Biochemist: The target is a BamD-like domain-containing outer membrane lipoprotein from Sorangium cellulosum, possibly just one domain of it.

Target sequence: MEARRQGQPRRAIERLDRLLGRYPDSPLAEIARVERLRAIGMLGDKDRTAAEARRYLKDYPRGFGHEEATSASRAGGARP

Starting minibinder, 79 residues: MDLLEGMPPSMRALIPAVEKPLKGKSDISVDEAEEFVDEIIELQGDVMRDEAALDNLEKVKKALKEDFDKVEKKEEEKQ

Where do they meet?

Structural biologist: At a mostly helical site, where the binder's first two helices cover target Leu19, Tyr23, Leu28, Ile31 and Phe64, alongside charged Arg15, Arg22, Glu35 and Arg38. All structures and binding changes here are computed predictions, not observations.

Biochemist: Would you expect the binder substitutions Val47→Ala/Asp50→Gly to loosen its hold?

Structural biologist: Val47, in helix 2, touches target Gln8 and Ala12; loop residue Asp50 pairs with target Arg38. Yes, the predicted hold loosens. No reliable structure emerges, but lost packing and charge pairing are plausible causes.

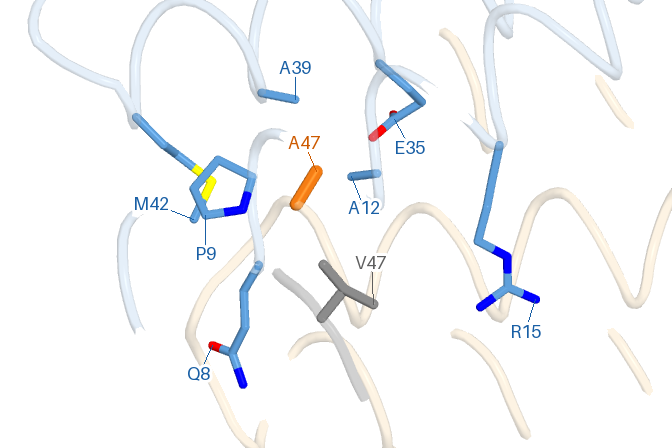
Val47→Ala overlaid on the earlier pose near target Gln8 and Ala12, with the old side chain gray, the new orange and target residues blue. Here and below, any dashes link polar atoms that lie close in one sampled model; some don't hold up in repeat predictions, and the text doesn't count them.

Biochemist: After Lys20→Arg/Glu32→Arg, how well does it bind?

Structural biologist: Lys20, in helix 1, grazes target Pro27; Glu32, in helix 2, meets target Tyr23 through packing and a backbone hydrogen bond. Less well, the model predicts. The pose is too uncertain to say why.

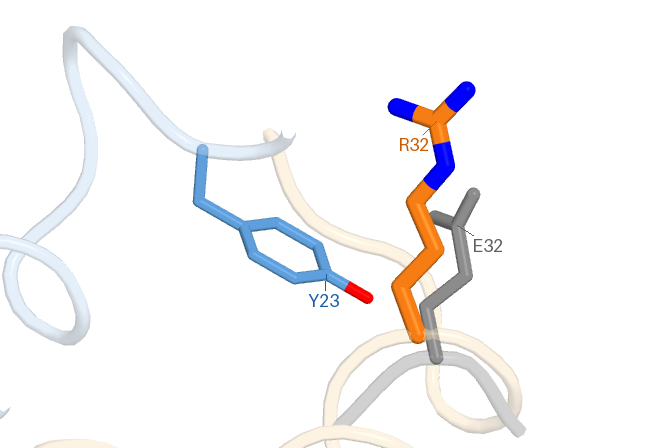
Glu32→Arg beside target Tyr23.

Biochemist: What is the impact of Leu43→Ile/Val47→Arg?

Structural biologist: Leu43 lies against target Ala12, Arg15 and Leu16, a turn from Val47 on target Gln8 and Ala12. Predicted binding strength increases, making this design the reference to build on. Ile43 keeps its partners, while Arg47 reaches target Met42 and Arg38 and forms a salt bridge with target Glu35. That bridge may outweigh repulsion from Arg38, though neither substitution is isolated.

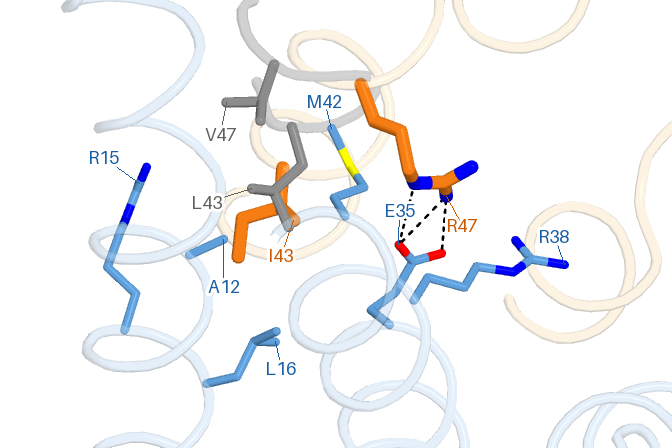
Leu43→Ile/Val47→Arg near target Ala12, Glu35 and Met42, with the old binder overlaid on the new pose.

Biochemist: Any penalty from Ala13→Glu/Pro16→Lys?

Structural biologist: In helix 1, Ala13 touches target Ile31 and Phe64; Pro16 has no steady partner. None; it's a predicted bonus, and both carry forward. Glu13 keeps those contacts, Lys16 stays free, and binder Glu32 gains a hydrogen bond to target Ser26. Replacing proline may steady the helix.

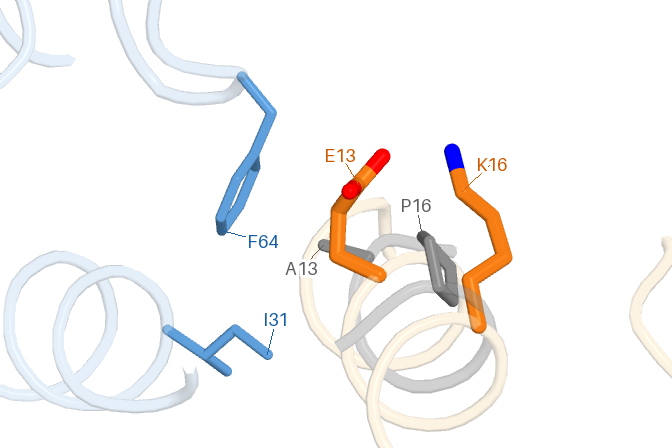
Ala13→Glu/Pro16→Lys with target Ile31 and Phe64.

Biochemist: If we make Ala17→Phe/Glu35→Ala, do we lose affinity?

Structural biologist: Ala17, in helix 1, grazes target Leu28 and Ile31. Binder Glu35, in helix 2, touches target Leu19, salt-bridges Arg22 and hydrogen-bonds Tyr23. Yes, predicted affinity falls sharply. Added bulk or lost polar contacts could be responsible, but there is no dependable pose.

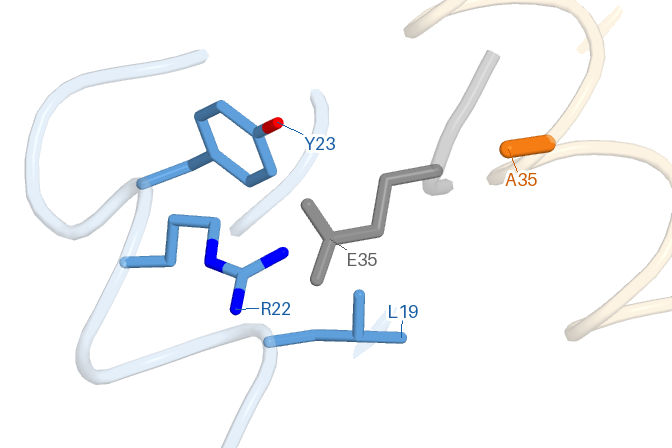
Binder Glu35→Ala near target Leu19, Arg22 and Tyr23.

Biochemist: If the binder carried Glu35→Val/Gln44→Val, would binding get stronger?

Structural biologist: Binder Glu35 still engages target Leu19, Arg22 and Tyr23, while Gln44 hydrogen-bonds the target's own Glu35. Yes, modelled binding strengthens, giving a new reference. Val35 rests on target Tyr23, and Val44 only brushes target Glu35. Perhaps the lost polar bonds scarcely repay the cost of shedding water.

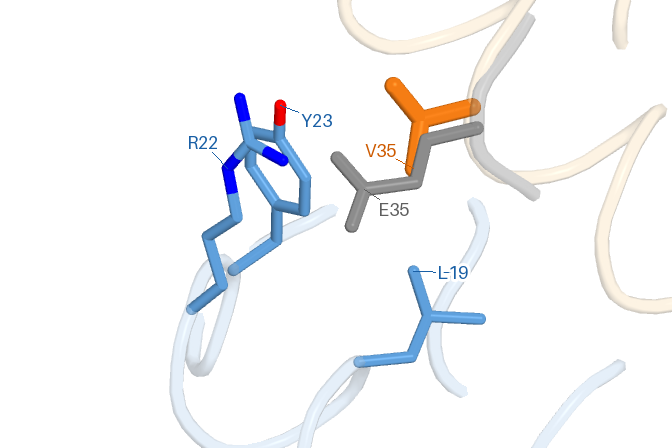
Binder Glu35→Val near target Leu19, Arg22 and Tyr23.

Biochemist: Would you expect Ala17→Phe/Val35→Ala to loosen the hold?

Structural biologist: Ala17 skims target Leu28 and Ile31; Val35 touches target Tyr23. Yes, it loosens in the prediction. Phe17 meets target Pro27 and Leu28, but Ala35 has no steady contact, and binder Glu32 and Phe36 lose target Ser26. The new ring may nudge the binder off that loop.

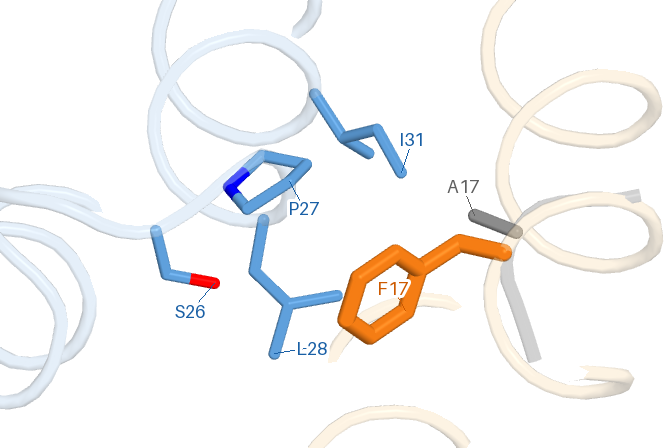
Ala17→Phe beside target Ser26, Pro27, Leu28 and Ile31.

Biochemist: How well does it bind after Arg12→Lys/Glu32→Val?

Structural biologist: Arg12, in helix 1, has no lasting contact; Glu32 touches target Tyr23 and hydrogen-bonds Ser26. Predicted binding is about the same, so the reference stays. Val32 keeps Tyr23 without the hydrogen bond, suggesting that bond is dispensable.

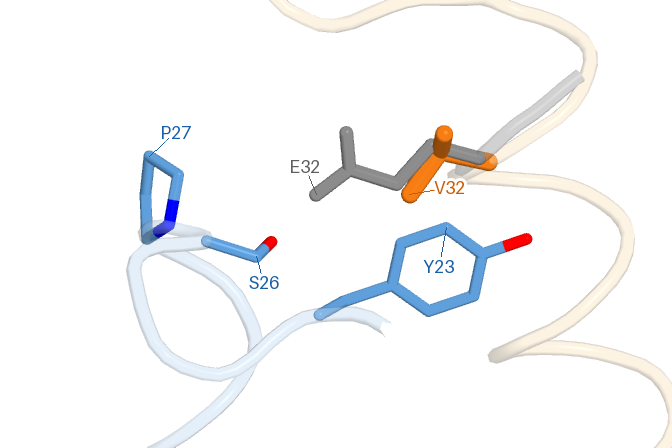
Glu32→Val near target Tyr23, Ser26 and Pro27.

Biochemist: What does Val35→Ala/Asp38→Asn do to binding strength?

Structural biologist: Val35 leans on target Tyr23; Asp38, a turn along, has no steady partner. Computed strength increases, and this becomes the reference. Ala35 still reaches Tyr23, Asn38 stays free, binder Glu39 gains packing against target Arg15, and binder Arg47 stops pressing on target Arg38. Alanine's preference for helices may help, but the credit can't be divided.

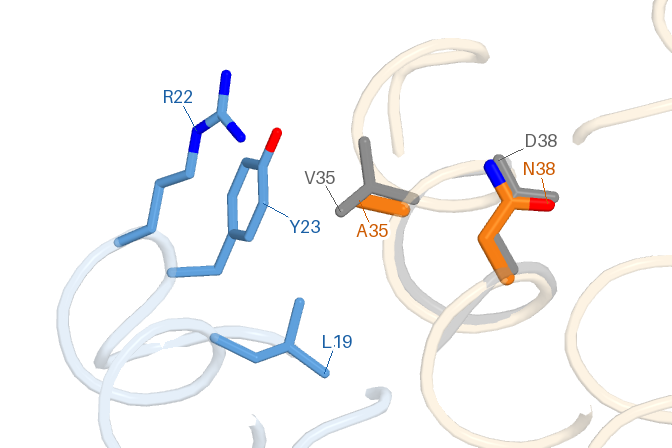
Val35→Ala/Asp38→Asn with target Leu19, Arg22 and Tyr23.

Biochemist: Any penalty from Ala17→Phe/Lys65→Leu?

Structural biologist: Ala17 brushes target Leu28 and Ile31; Lys65, in helix 3, is off the interface. Yes, a predicted penalty. Phe17 contacts target Pro27 and Leu28, and Leu65 finds no partner. The contacts don't explain the loss.

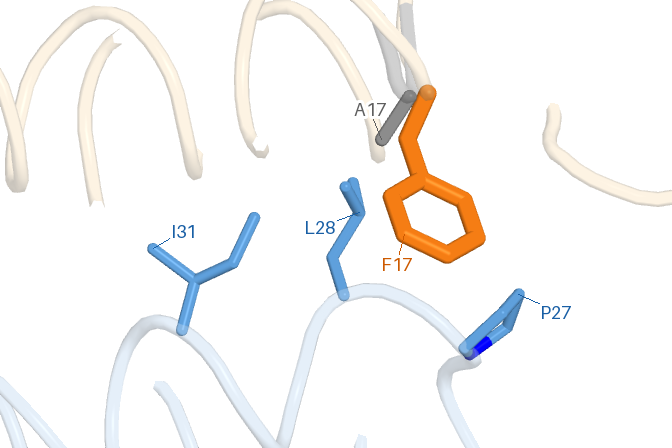
Ala17→Phe near target Pro27, Leu28 and Ile31.

Biochemist: Do we lose affinity with Ala17→Phe/Asp27→Ser?

Structural biologist: Ala17 has those same light contacts, and loop residue Asp27 has none that last. Yes, computed affinity falls steeply. Phe17 touches target Leu28, Ser27 stays free, and binder Arg47 loses a hydrogen bond to target Glu35's backbone, hinting at a shift across the interface.

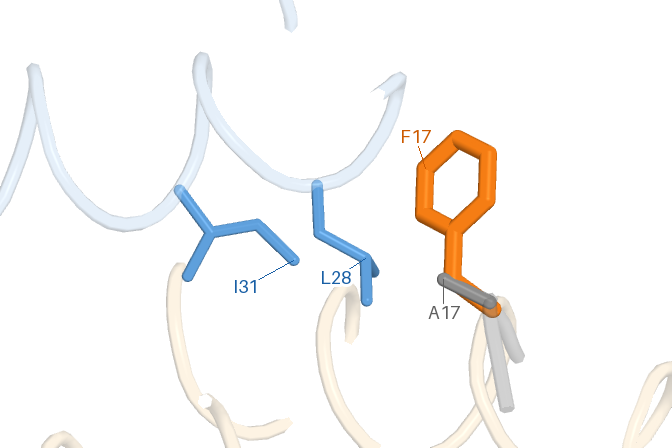
Ala17→Phe beside target Leu28 and Ile31.

Biochemist: Would binding get stronger with Glu39→Pro/Ile40→Tyr?

Structural biologist: Glu39 salt-bridges target Arg15 and touches Leu19; Ile40 sits against target Ile31 and Glu35. No, it is predicted to weaken greatly, with no trustworthy pose. Proline probably disrupts helix 2 while removing the bridge, and tyrosine may not fit.

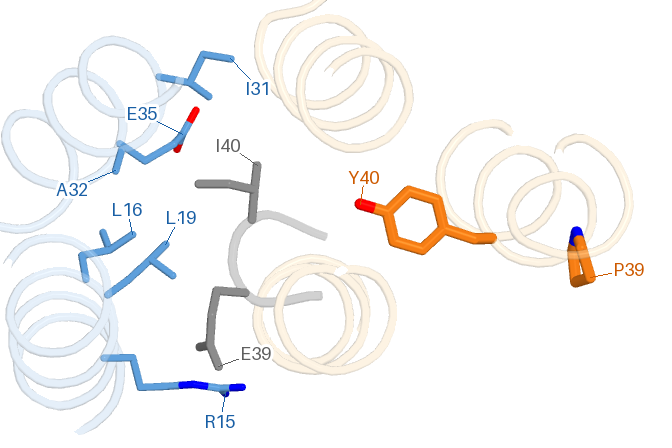
Glu39→Pro/Ile40→Tyr overlaid on the earlier pose near target Arg15, Leu19, Ile31 and Glu35.

Biochemist: Would Ala17→Phe/Asp55→Lys loosen the hold?

Structural biologist: Ala17 just reaches target Leu28 and Ile31; Asp55, in helix 3, lacks steady contact. Yes, the modelled hold loosens. Phe17 meets target Leu28, Lys55 stays free, and Arg47's bond to the target backbone goes again. Phenylalanine, common to several losses, is the likelier culprit.

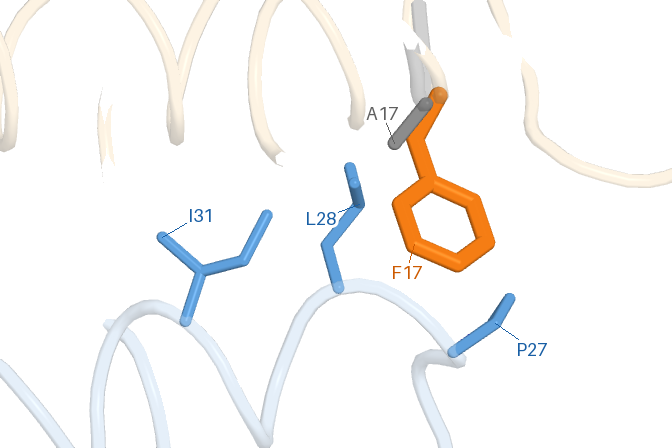
Ala17→Phe with target Pro27, Leu28 and Ile31.

Biochemist: After Glu32→Asn/Ala35→Leu, how well does it bind?

Structural biologist: Both old residues touch target Tyr23, and Glu32 hydrogen-bonds target Ser26. Probably less well, by the prediction. Asn32 keeps Tyr23, adding a backbone hydrogen bond, but Leu35 hardly reaches it, and binder Phe36 loses target Ser26 and Ala29. Helix 2 may sit less snugly.

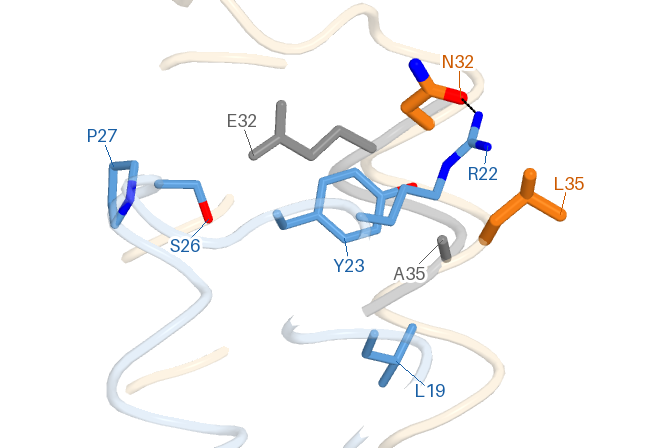
Glu32→Asn/Ala35→Leu near target Arg22, Tyr23 and Ser26.

Biochemist: What is the impact of Asp27→Ser/Phe68→Leu?

Structural biologist: Neither Asp27 nor Phe68, in helix 3, steadily touches the target. Predicted strength decreases sharply. Ser27 grazes target Pro27, Leu68 has no target partner, and Arg47 loses its bond to the target backbone. The binder's own fold may suffer, though these contacts can't establish that.

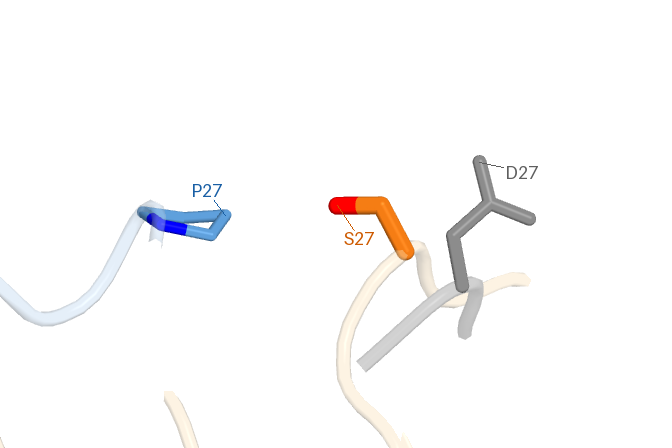
Asp27→Ser beside target Pro27.

Biochemist: Any penalty from Glu13→Ala/Arg49→Met?

Structural biologist: Glu13 lies on target Ile31 and Phe64; loop residue Arg49 brushes target Gln8. Yes, a large predicted penalty. Ala13 keeps both partners and Met49 has none, while binder Ile28, Glu32 and Ala35 lose contacts with target Pro27, Ser26 and Tyr23, respectively. That suggests an indirect change in seating.

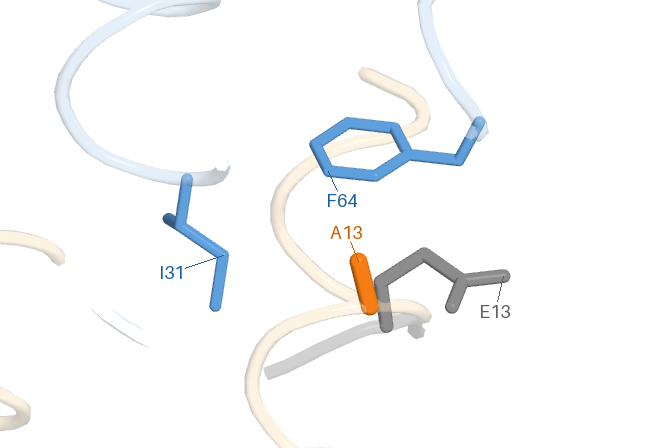
Glu13→Ala near target Ile31 and Phe64.

Biochemist: If we make Pro9→Ser/Ala17→Phe, do we lose affinity?

Structural biologist: Pro9, in helix 1, rests on target Phe64; Ala17 skims target Leu28 and Ile31. Yes, predicted affinity drops greatly. Ser9 keeps Phe64 and hydrogen-bonds target Arg38, and Phe17 meets target Pro27 and Leu28. However, binder Glu39 loses packing on target Arg15, and binder Arg47 its backbone bond, so helix 1 may gain contacts at helix 2's expense.

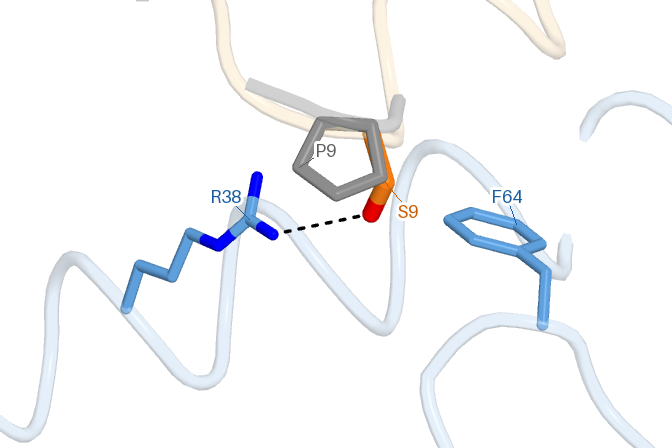
Pro9→Ser near target Arg38 and Phe64.

Biochemist: Which design is best overall?

Structural biologist: The one carrying Ala13→Glu/Pro16→Lys/Glu35→Ala/Asp38→Asn/Leu43→Ile/Gln44→Val/Val47→Arg. It is predicted to bind far better than the start, with a confidently modelled interface.

Final sequence: MDLLEGMPPSMRELIKAVEKPLKGKSDISVDEAEAFVNEIIEIVGDRMRDEAALDNLEKVKKALKEDFDKVEKKEEEKQ

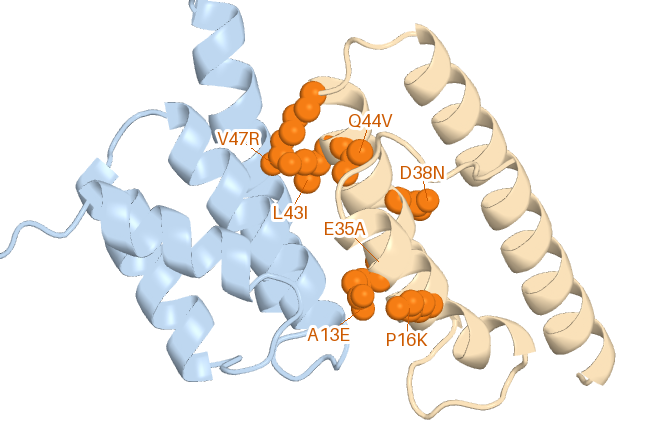
The final complex, with the target pale blue, the binder pale orange and side chains that differ from the start as orange spheres.

Biochemist: So what does this target want from a binder?

Structural biologist: The predictions favor a hydrophobic face on helix 2: aromatic Phe36 against target Leu19, Tyr23 and Leu28, Ile40 against target Ile31, and Ile43 against target Ala12 and Leu16. Complementary charges flank it, with binder Glu39 pairing with target Arg15, and binder Arg47 holding target Glu35 by side chain and backbone. On helix 1, Pro9, Ser10, Glu13 and Leu14 together cover target Phe64 and Ile31. Binder position 35 does well with a small nonpolar residue, and 32 appears to tolerate valine.

They disfavor phenylalanine at binder position 17, which loses in every pairing despite its added contacts, and proline at 39 combined with tyrosine at 40. Be wary too of replacing binder Asp27, although it has no steady target contact. Since the substitutions all come in pairs, each single-position preference remains an inference.